# A nanobody against an Edaphobacter STAS domain

The target was a STAS domain-containing protein from Edaphobacter, or possibly one domain of it. The site combined exposed loops with neighboring helices.

Target sequence: MSFRIERLVSEENAIVFIVCGRLDSECLNTLKELIEAEDAKIVLDLSEVTLAGREAATSLAGGDFKGIELRNCPAFLRGWIDTEQERITP

Starting nanobody: QVQLVESGGGSVQAGGSLRLSCAASGSTSSILTAGWFRQAPGKEREGVAALNIPLGTTYYADSVKGRFTVSLDNAKNTVYLQMNSLKPEDTALYYCAAVEFVLLDPLDPRLYSYWGQGTQVTVSA

Predicted complex (target, then binder):
């Protein structure tokens, strides 16, 4: 198993998905499906991500996950996402 | 598929310098992290230096920090390891490795997919 996604309901009634392990294309596709099934505000918690593929930066910066709050993004990935966000929204 | 070929190994006296090269070919644009690893006889393979390619961030084992420098020449698809102030303890078979992910722990050899055959570095007292 390359990844695990945990679902929690926050104090604000937002749905928090905690992503653990590999943030690869399969994980991103699974997240997309889980998010589409929810009728609530979504937060992605990236604190347990240990590696990420190329699509992670582009998808999280403004692709299929546009407008979704990212929480606790590790440094090794944060800068890449920020660079992609600046490229999309100059 | 990515192929990696190391060069630049050899014998040198303590205090000397060597520069290792790792030429990459194939689907090299897919590579996001490159690293240098080493293995001495009877010991486990250990991370020496690594480079997060999208961000340009470098990582070093404590034992080599300040003495070794990893760098990338994108035009040549080549990763370098400049080794200065070499010690007998640096004697090992040095491997270049690469992977299609950015990593939380880029000095962990278990996370790498592509490996070269290795180049020997021998440092005499």
């Amino acid at each position: 198993m390359s990844f695990r996604i945990e679902r929690l309901v926050s104090e604000e009634n937002a749905i928090v998905f905690i992503v653990c392990g590999r943030l690869d294309s399969e994980c991103l596709n699974t997240l997309k499906e889980l998010i589409e099934a929810e009728d609530a505000k979504i937060v992605l918690d990236l604190s347990e991500v240990t590696l990420a593929g190329r699509e992670a930066a582009t998808s999280l910066a403004g692709g299929d996950f546009k407008g979704i709050e990212l929480r606790n993004c590790p440094a090794f990935l944060r800068g890449w996402i920020d660079t992609e966000q600046e490229r999309i929204t100059p | 598929q990515v192929q990696l070929v190391e060069s630049g190994g050899g014998s040198v006296q303590a205090g000397g310098s060597l520069r290792l090269s790792c030429a990459a070919s194939g689907s090299t644009s897919s590579i996001l992290t490159a690293g240098w690893f080493r293995q001495a006889p009877g010991k486990e393979r250990e991370g020496v230096a690594a480079l997060n390619i999208p961000l340009g961030t470098t990582y070093y084992a404590d034992s080599v920090k300040g003495r070794f420098t990893v760098s990338l020449d994108n035009a040549k698809n080549t990763v370098y390891l400049q080794m200065n102030s070499l010690k007998p303890e640096d004697t090992a078979l040095y491997y270049c490795a690469a992977v299609e992910f950015v990593l939380l722990d880029p000095l962990d050899p278990r996370l790498y997919s592509y490996w070269g055959q290795g180049t020997q570095v021998t440092v005499s007292a």

All structures and binding outcomes here were computed rather than measured. Numbering runs sequentially along each chain, following no antibody scheme, and every substitution was in the binder.

In the starting model, binder CDR3 residues V102 and L104 formed backbone-to-backbone hydrogen bonds with target A52 and T50, while binder F101 and L103 lay against target L51. Binder L32, P54 and L55 gathered around target W80.

## The CDR3 backbone and the aromatic patch

Round 1 modeled F101->L with L104->R, which appeared to leave binding about unchanged. The smaller L101 lost contact with target G53, while R104 preserved the backbone bond to target T50 and the packing against T50 and F76. Arginine's long stem could evidently stand in for leucine. The starting design remained the current lead.

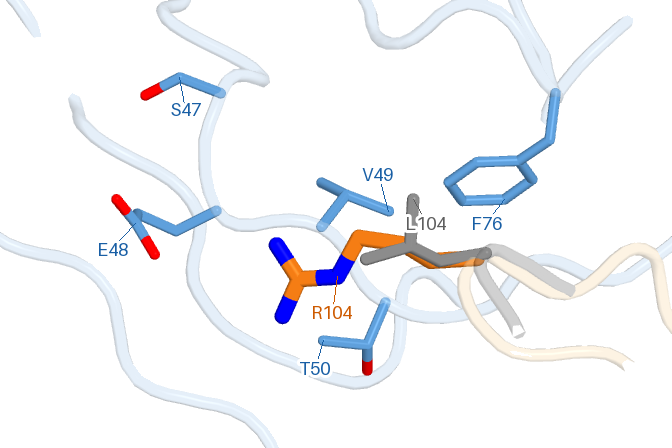
L104->R near target T50 and F76, with the old side chain gray, the new one orange and target residues blue. Each close-up shows one of several predicted models, with close polar atoms joined by dashes; the description keeps to bonds found in a majority of the models.

In round 2, P54->V with Y59->S gave a far weaker predicted binder. Binder P54 had rested on target W80, and Y59 had grazed target F76. The variant could not be placed reliably; losing proline's rigidity in CDR2 was one possible cause.

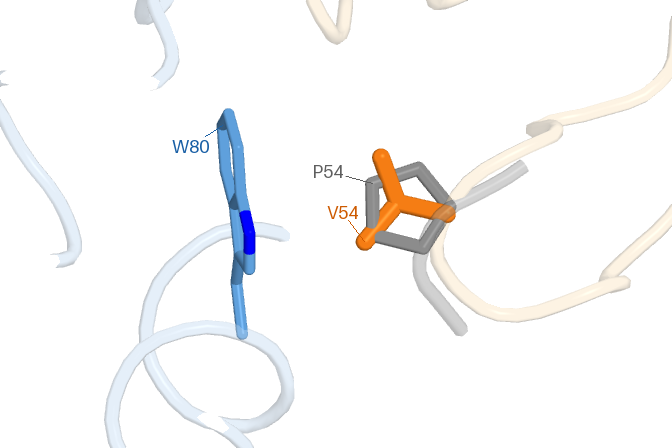
P54->V beside target W80.

N52->V with L104->Q, in round 3, strongly disfavored modeled binding. Binder N52 had only brushed target F76, whereas L104 had packed against it. Polar glutamine may have suited that ring poorly, but no dependable pose emerged and either substitution could have been responsible.

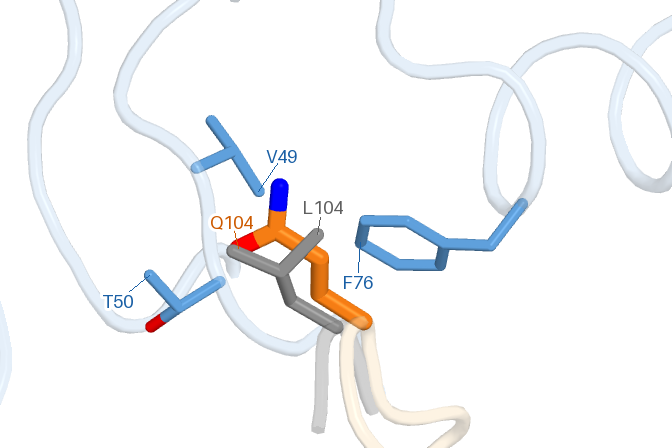
L104->Q near target V49, T50 and F76.

For predicted binding, round 4's F101->L, V102->I and L104->R were inconsequential. The larger I102 reached target L77, L101 gave up target R22 and G53, and both backbone bonds survived.

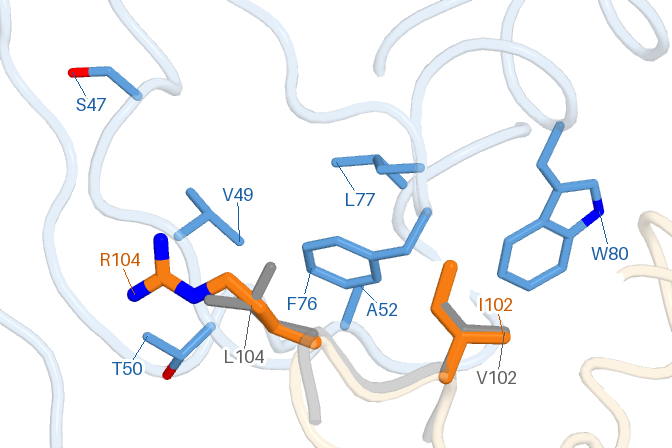
V102->I and L104->R near target T50, A52, F76, L77 and W80.

With just F101->L and V102->I, round 5 was expected to bind far more weakly than the current lead. The former contacts, including those to target A52, gave way to an uncertain pose. Only R104 distinguished round 4 from this variant, suggesting that arginine had offset an unfavorable pair.

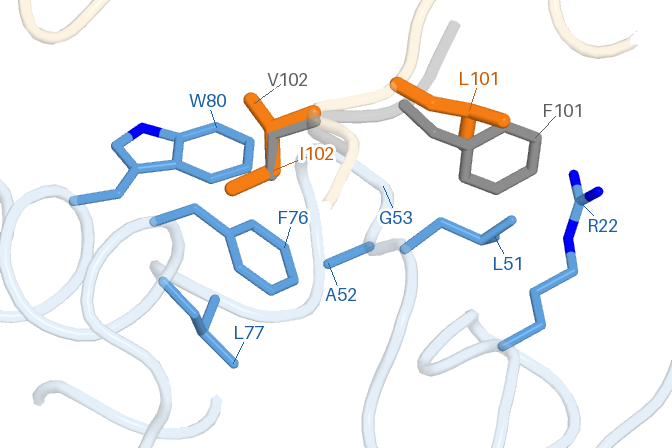
F101->L and V102->I near target R22, L51, F76 and W80.

Round 6 modeled L32->W with P54->I, which appeared to impair binding severely. Both original residues had leaned on target W80. Bulkier replacements may have crowded its ring, though no trustworthy arrangement was available to confirm this.

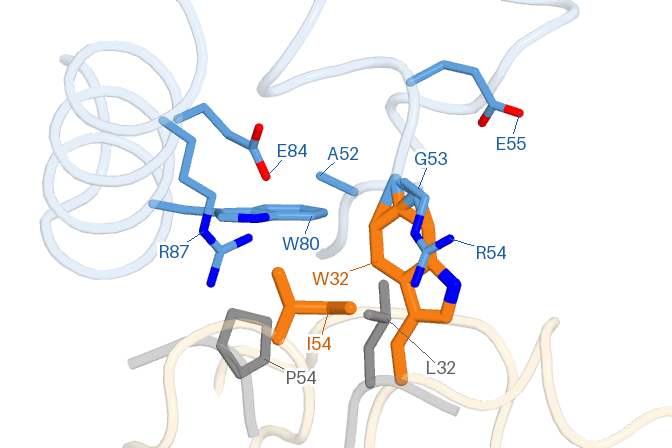
L32->W and P54->I near target R54, W80 and E84.

## The helical face and the adjoining loop

In round 7, P54->E, L104->R and S113->D made a stronger predicted binder, which became the current lead. Binder E54 still packed against target W80 and added a salt bridge to target R54, despite the like charge of target E84 nearby. Binder R104 kept leucine's contacts, reached target P74 and hydrogen-bonded to the backbone of target S47 and V49. Arginine suits such loops because its tip offers several donors to exposed carbonyls.

Binder position 113 made no consistent contact before or after, while binder L55 and V102 lost packing against target G79 and A52, respectively. The new polar contacts plausibly explained the gain, but no substitution could be credited alone.

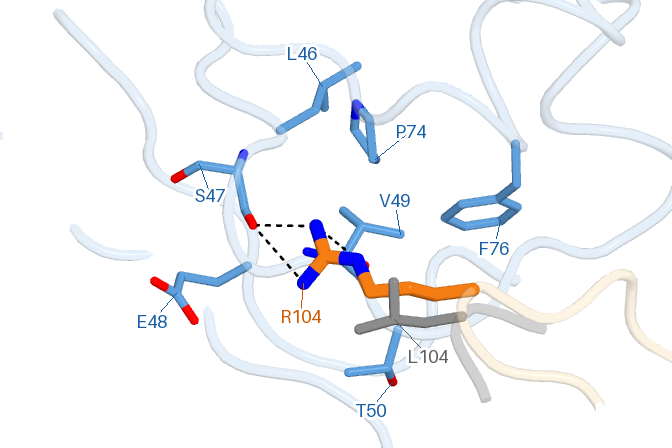
L104->R near target S47, V49, T50, P74 and F76.

S29->Q, in round 8, had a neutral influence on modeled binding. Serine had only skimmed target R54 in the current lead, and glutamine found no lasting partner, as might be expected at the rim.

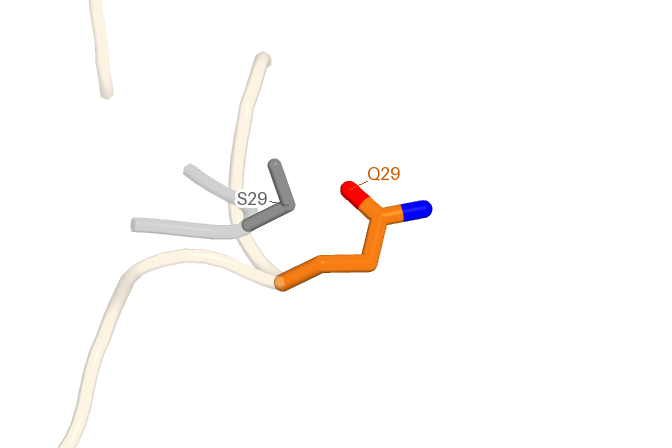
S29->Q, with no target residue close enough to be drawn.

For predicted binding, V102->L in round 9 made little difference. Leucine retained the backbone bond to target A52 and the packing against F76 and W80, while binder L55 regained target G79. The aromatic patch seemed to accommodate an extra carbon without rewarding it, and valine stayed.

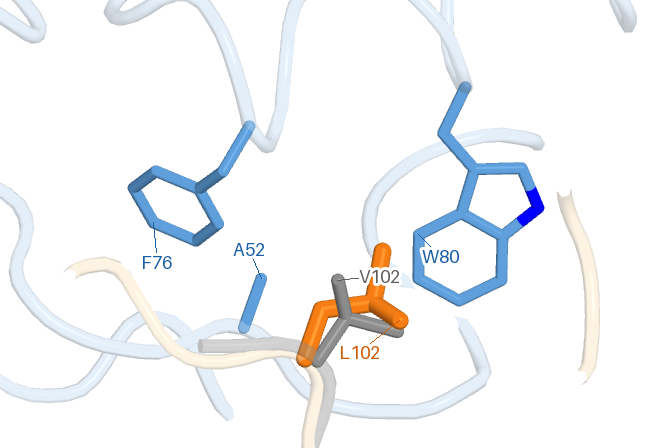
V102->L beside target A52, F76 and W80.

Round 10's E54->Q, V102->L and L103->D variant was expected to bind far more weakly. It had no reliable pose. Since L102 alone had been tolerated, suspicion fell on removing the charge that paired with target R54, or on placing a carboxylate against hydrophobic target L51.

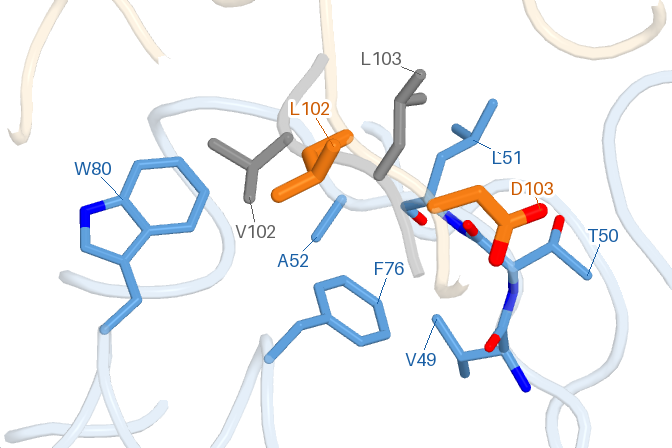
V102->L and L103->D laid onto the earlier design's pose, near target L51, F76 and W80.

## CDR3 along the target loop

Round 11 modeled L111->W, which appeared to leave binding unaffected. Leucine had scarcely reached target L51, whereas tryptophan covered both T50 and L51. The added contact brought no evident advantage, and the substitution was not kept.

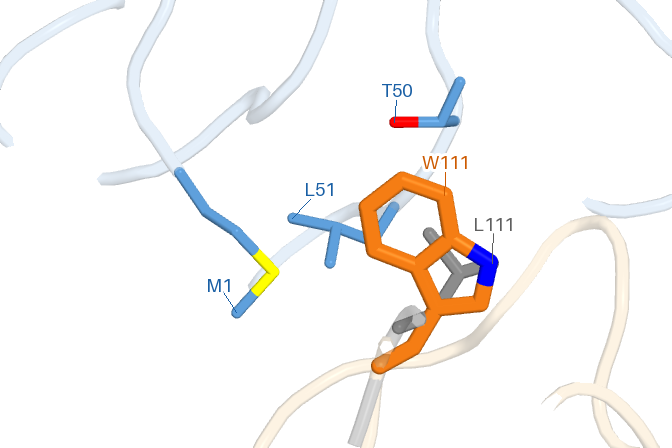
L111->W near target M1, T50 and L51.

In round 12, R104->S produced a weaker predicted binder. Serine kept the backbone pairing with target T50, added another hydrogen bond there and still touched target F76. It fell short of target S47, V49 and P74, however, implying that arginine's reach mattered.

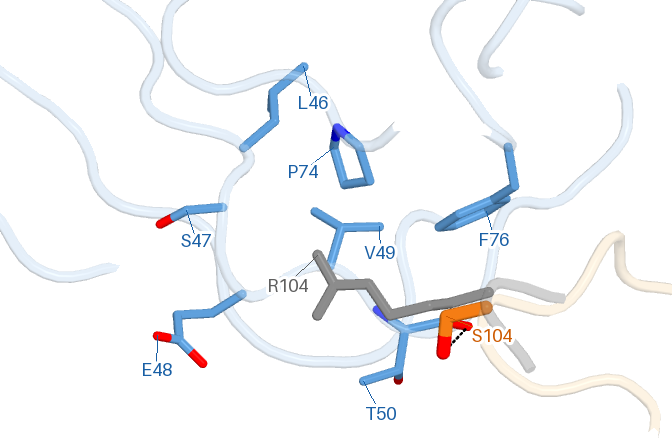
R104->S near target S47, V49, T50 and P74.

E100->Q, L103->K and R104->S, in round 13, heavily disfavored modeled binding. Binder E100 had hardly touched target G53, and L103 had rested on target L51. No credible pose remained. Serine was already a predicted liability, and the shift toward positive charge at the other positions may have compounded it.

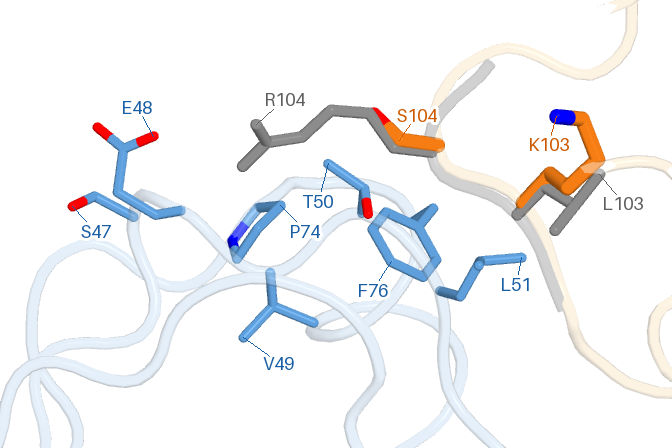
R104->S and L103->K near target T50, L51 and F76.

For computed binding, V102->I in round 14 was inconsequential. Isoleucine reproduced valine's backbone bond to target A52 and its contacts with F76 and W80, again suggesting that similar aliphatic side chains were interchangeable in this lead.

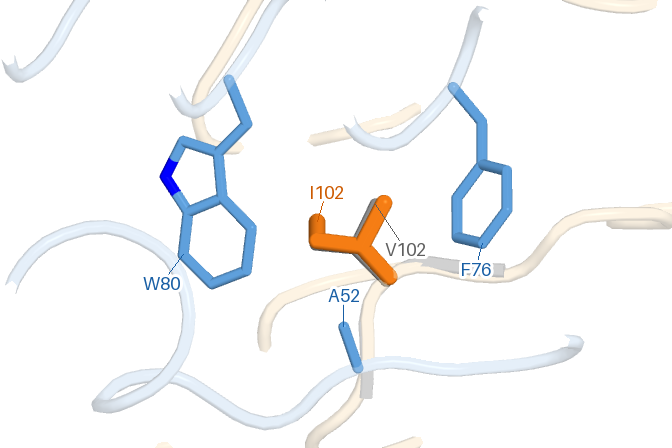
V102->I beside target A52, F76 and W80.

With S29->G and R104->G, round 15 was expected to fall far below the current lead in binding. Binder G29 gained a backbone hydrogen bond to target R54, but G104 retained only its backbone bond to target T50. Lost side-chain contacts and glycine's flexibility probably contributed, although the two substitutions were not separated.

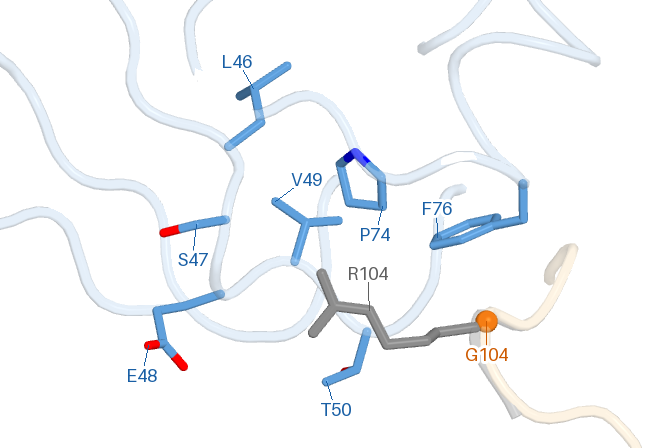
R104->G near target S47, V49, T50, P74 and F76.

Round 16 modeled E54->W, L103->F and R104->G, which appeared to impair binding greatly. They removed the partner for target R54, enlarged the side chain facing target L51 and eliminated arginine's loop contacts. With the pose unresolved, the loss could not be apportioned.

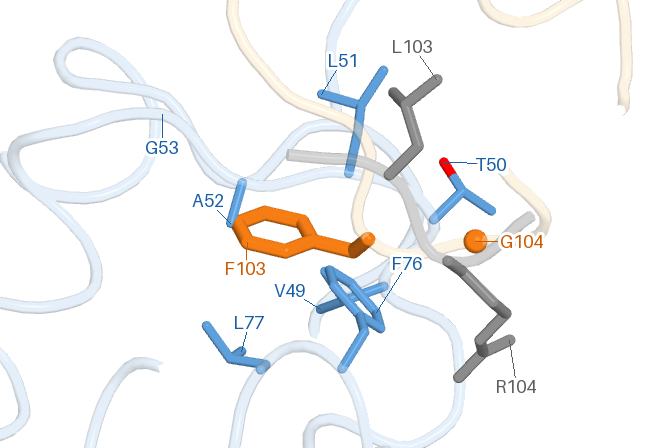
L103->F and R104->G laid onto the earlier design's pose, near target T50, L51 and F76.

## Around target R22 and L51

In round 17, F101->E with L103->T yielded a stronger predicted binder and replaced the current lead. Binder E101 preserved phenylalanine's packing against target R22, L51, A52 and G53 and added a salt bridge to R22. It no longer packed against target D24, whose like charge lay close. Binder T103 still met target L51, and binder L111 now settled against it too. Charge pairing was a plausible explanation, but the smaller residue at 103 may also have helped.

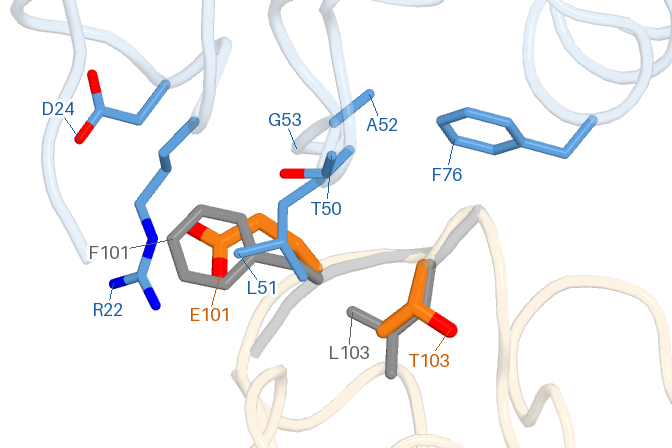
F101->E and L103->T near target R22, D24 and L51.

R104->K with L111->E, in round 18, disfavored modeled binding. Lysine kept the positive charge and the contacts with target T50 and F76, but lost the hydrogen bonds to target S47 and V49. Binder E111 still touched target L51, now bringing a charge to a nonpolar neighbor. Either change could have accounted for the decline.

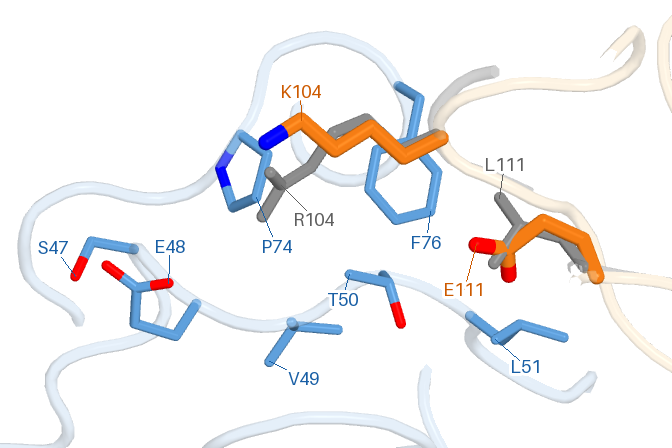
R104->K and L111->E near target S47, V49, T50 and L51.

For predicted binding, T103->A in round 19 was beneficial, and it was kept. Threonine had packed against target L51, whereas alanine only brushed T50, L51 and F76. Binder V99 gained contact with target L51, so the smaller side chain may have let CDR3 seat more comfortably.

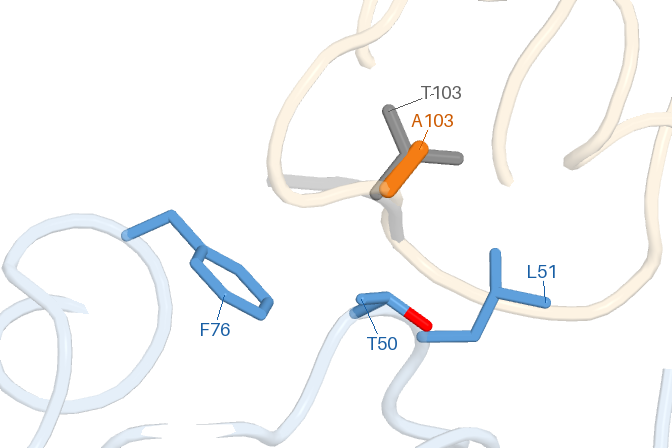
T103->A near target T50, L51 and F76.

## The assembled interface

The round 19 design was the best overall, with a confidently modeled interface and far better predicted binding than the start. It carried P54->E, F101->E, L103->A, L104->R and S113->D. Binder D113, initially without a steady partner, formed a salt bridge with target R22 in this model.

Final sequence: QVQLVESGGGSVQAGGSLRLSCAASGSTSSILTAGWFRQAPGKEREGVAALNIELGTTYYADSVKGRFTVSLDNAKNTVYLQMNSLKPEDTALYYCAAVEEVARDPLDPRLYDYWGQGTQVTVSA

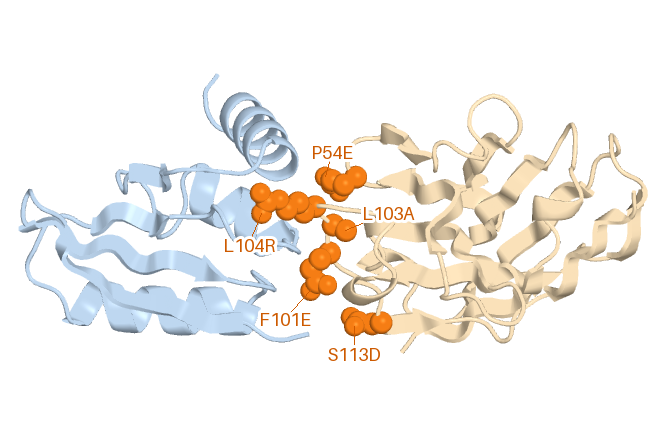
The final complex, with the target pale blue, the binder pale orange and side chains that differ from the start as orange spheres.

The predictions favored a CDR3 that paired its backbone with target T50 and A52. Binder position 104 was best served by arginine, reaching the backbone of target S47 and V49. Position 102 suited valine, or a similar aliphatic residue alongside R104, against target F76 and W80, and position 103 preferred alanine to threonine. Nonpolar binder residues completed the packing, L32 on target W80 and V99 and L111 on target L51.

Around that core, the favored designs set binder E54 against target R54, and binder E101 and D113 against target R22, although none of these acids was tested alone. The predictions argued against shortening binder R104 and, less certainly because the substitutions came in combinations, against charge at binder positions 103 or 111 and larger hydrophobic residues at 32 and 54.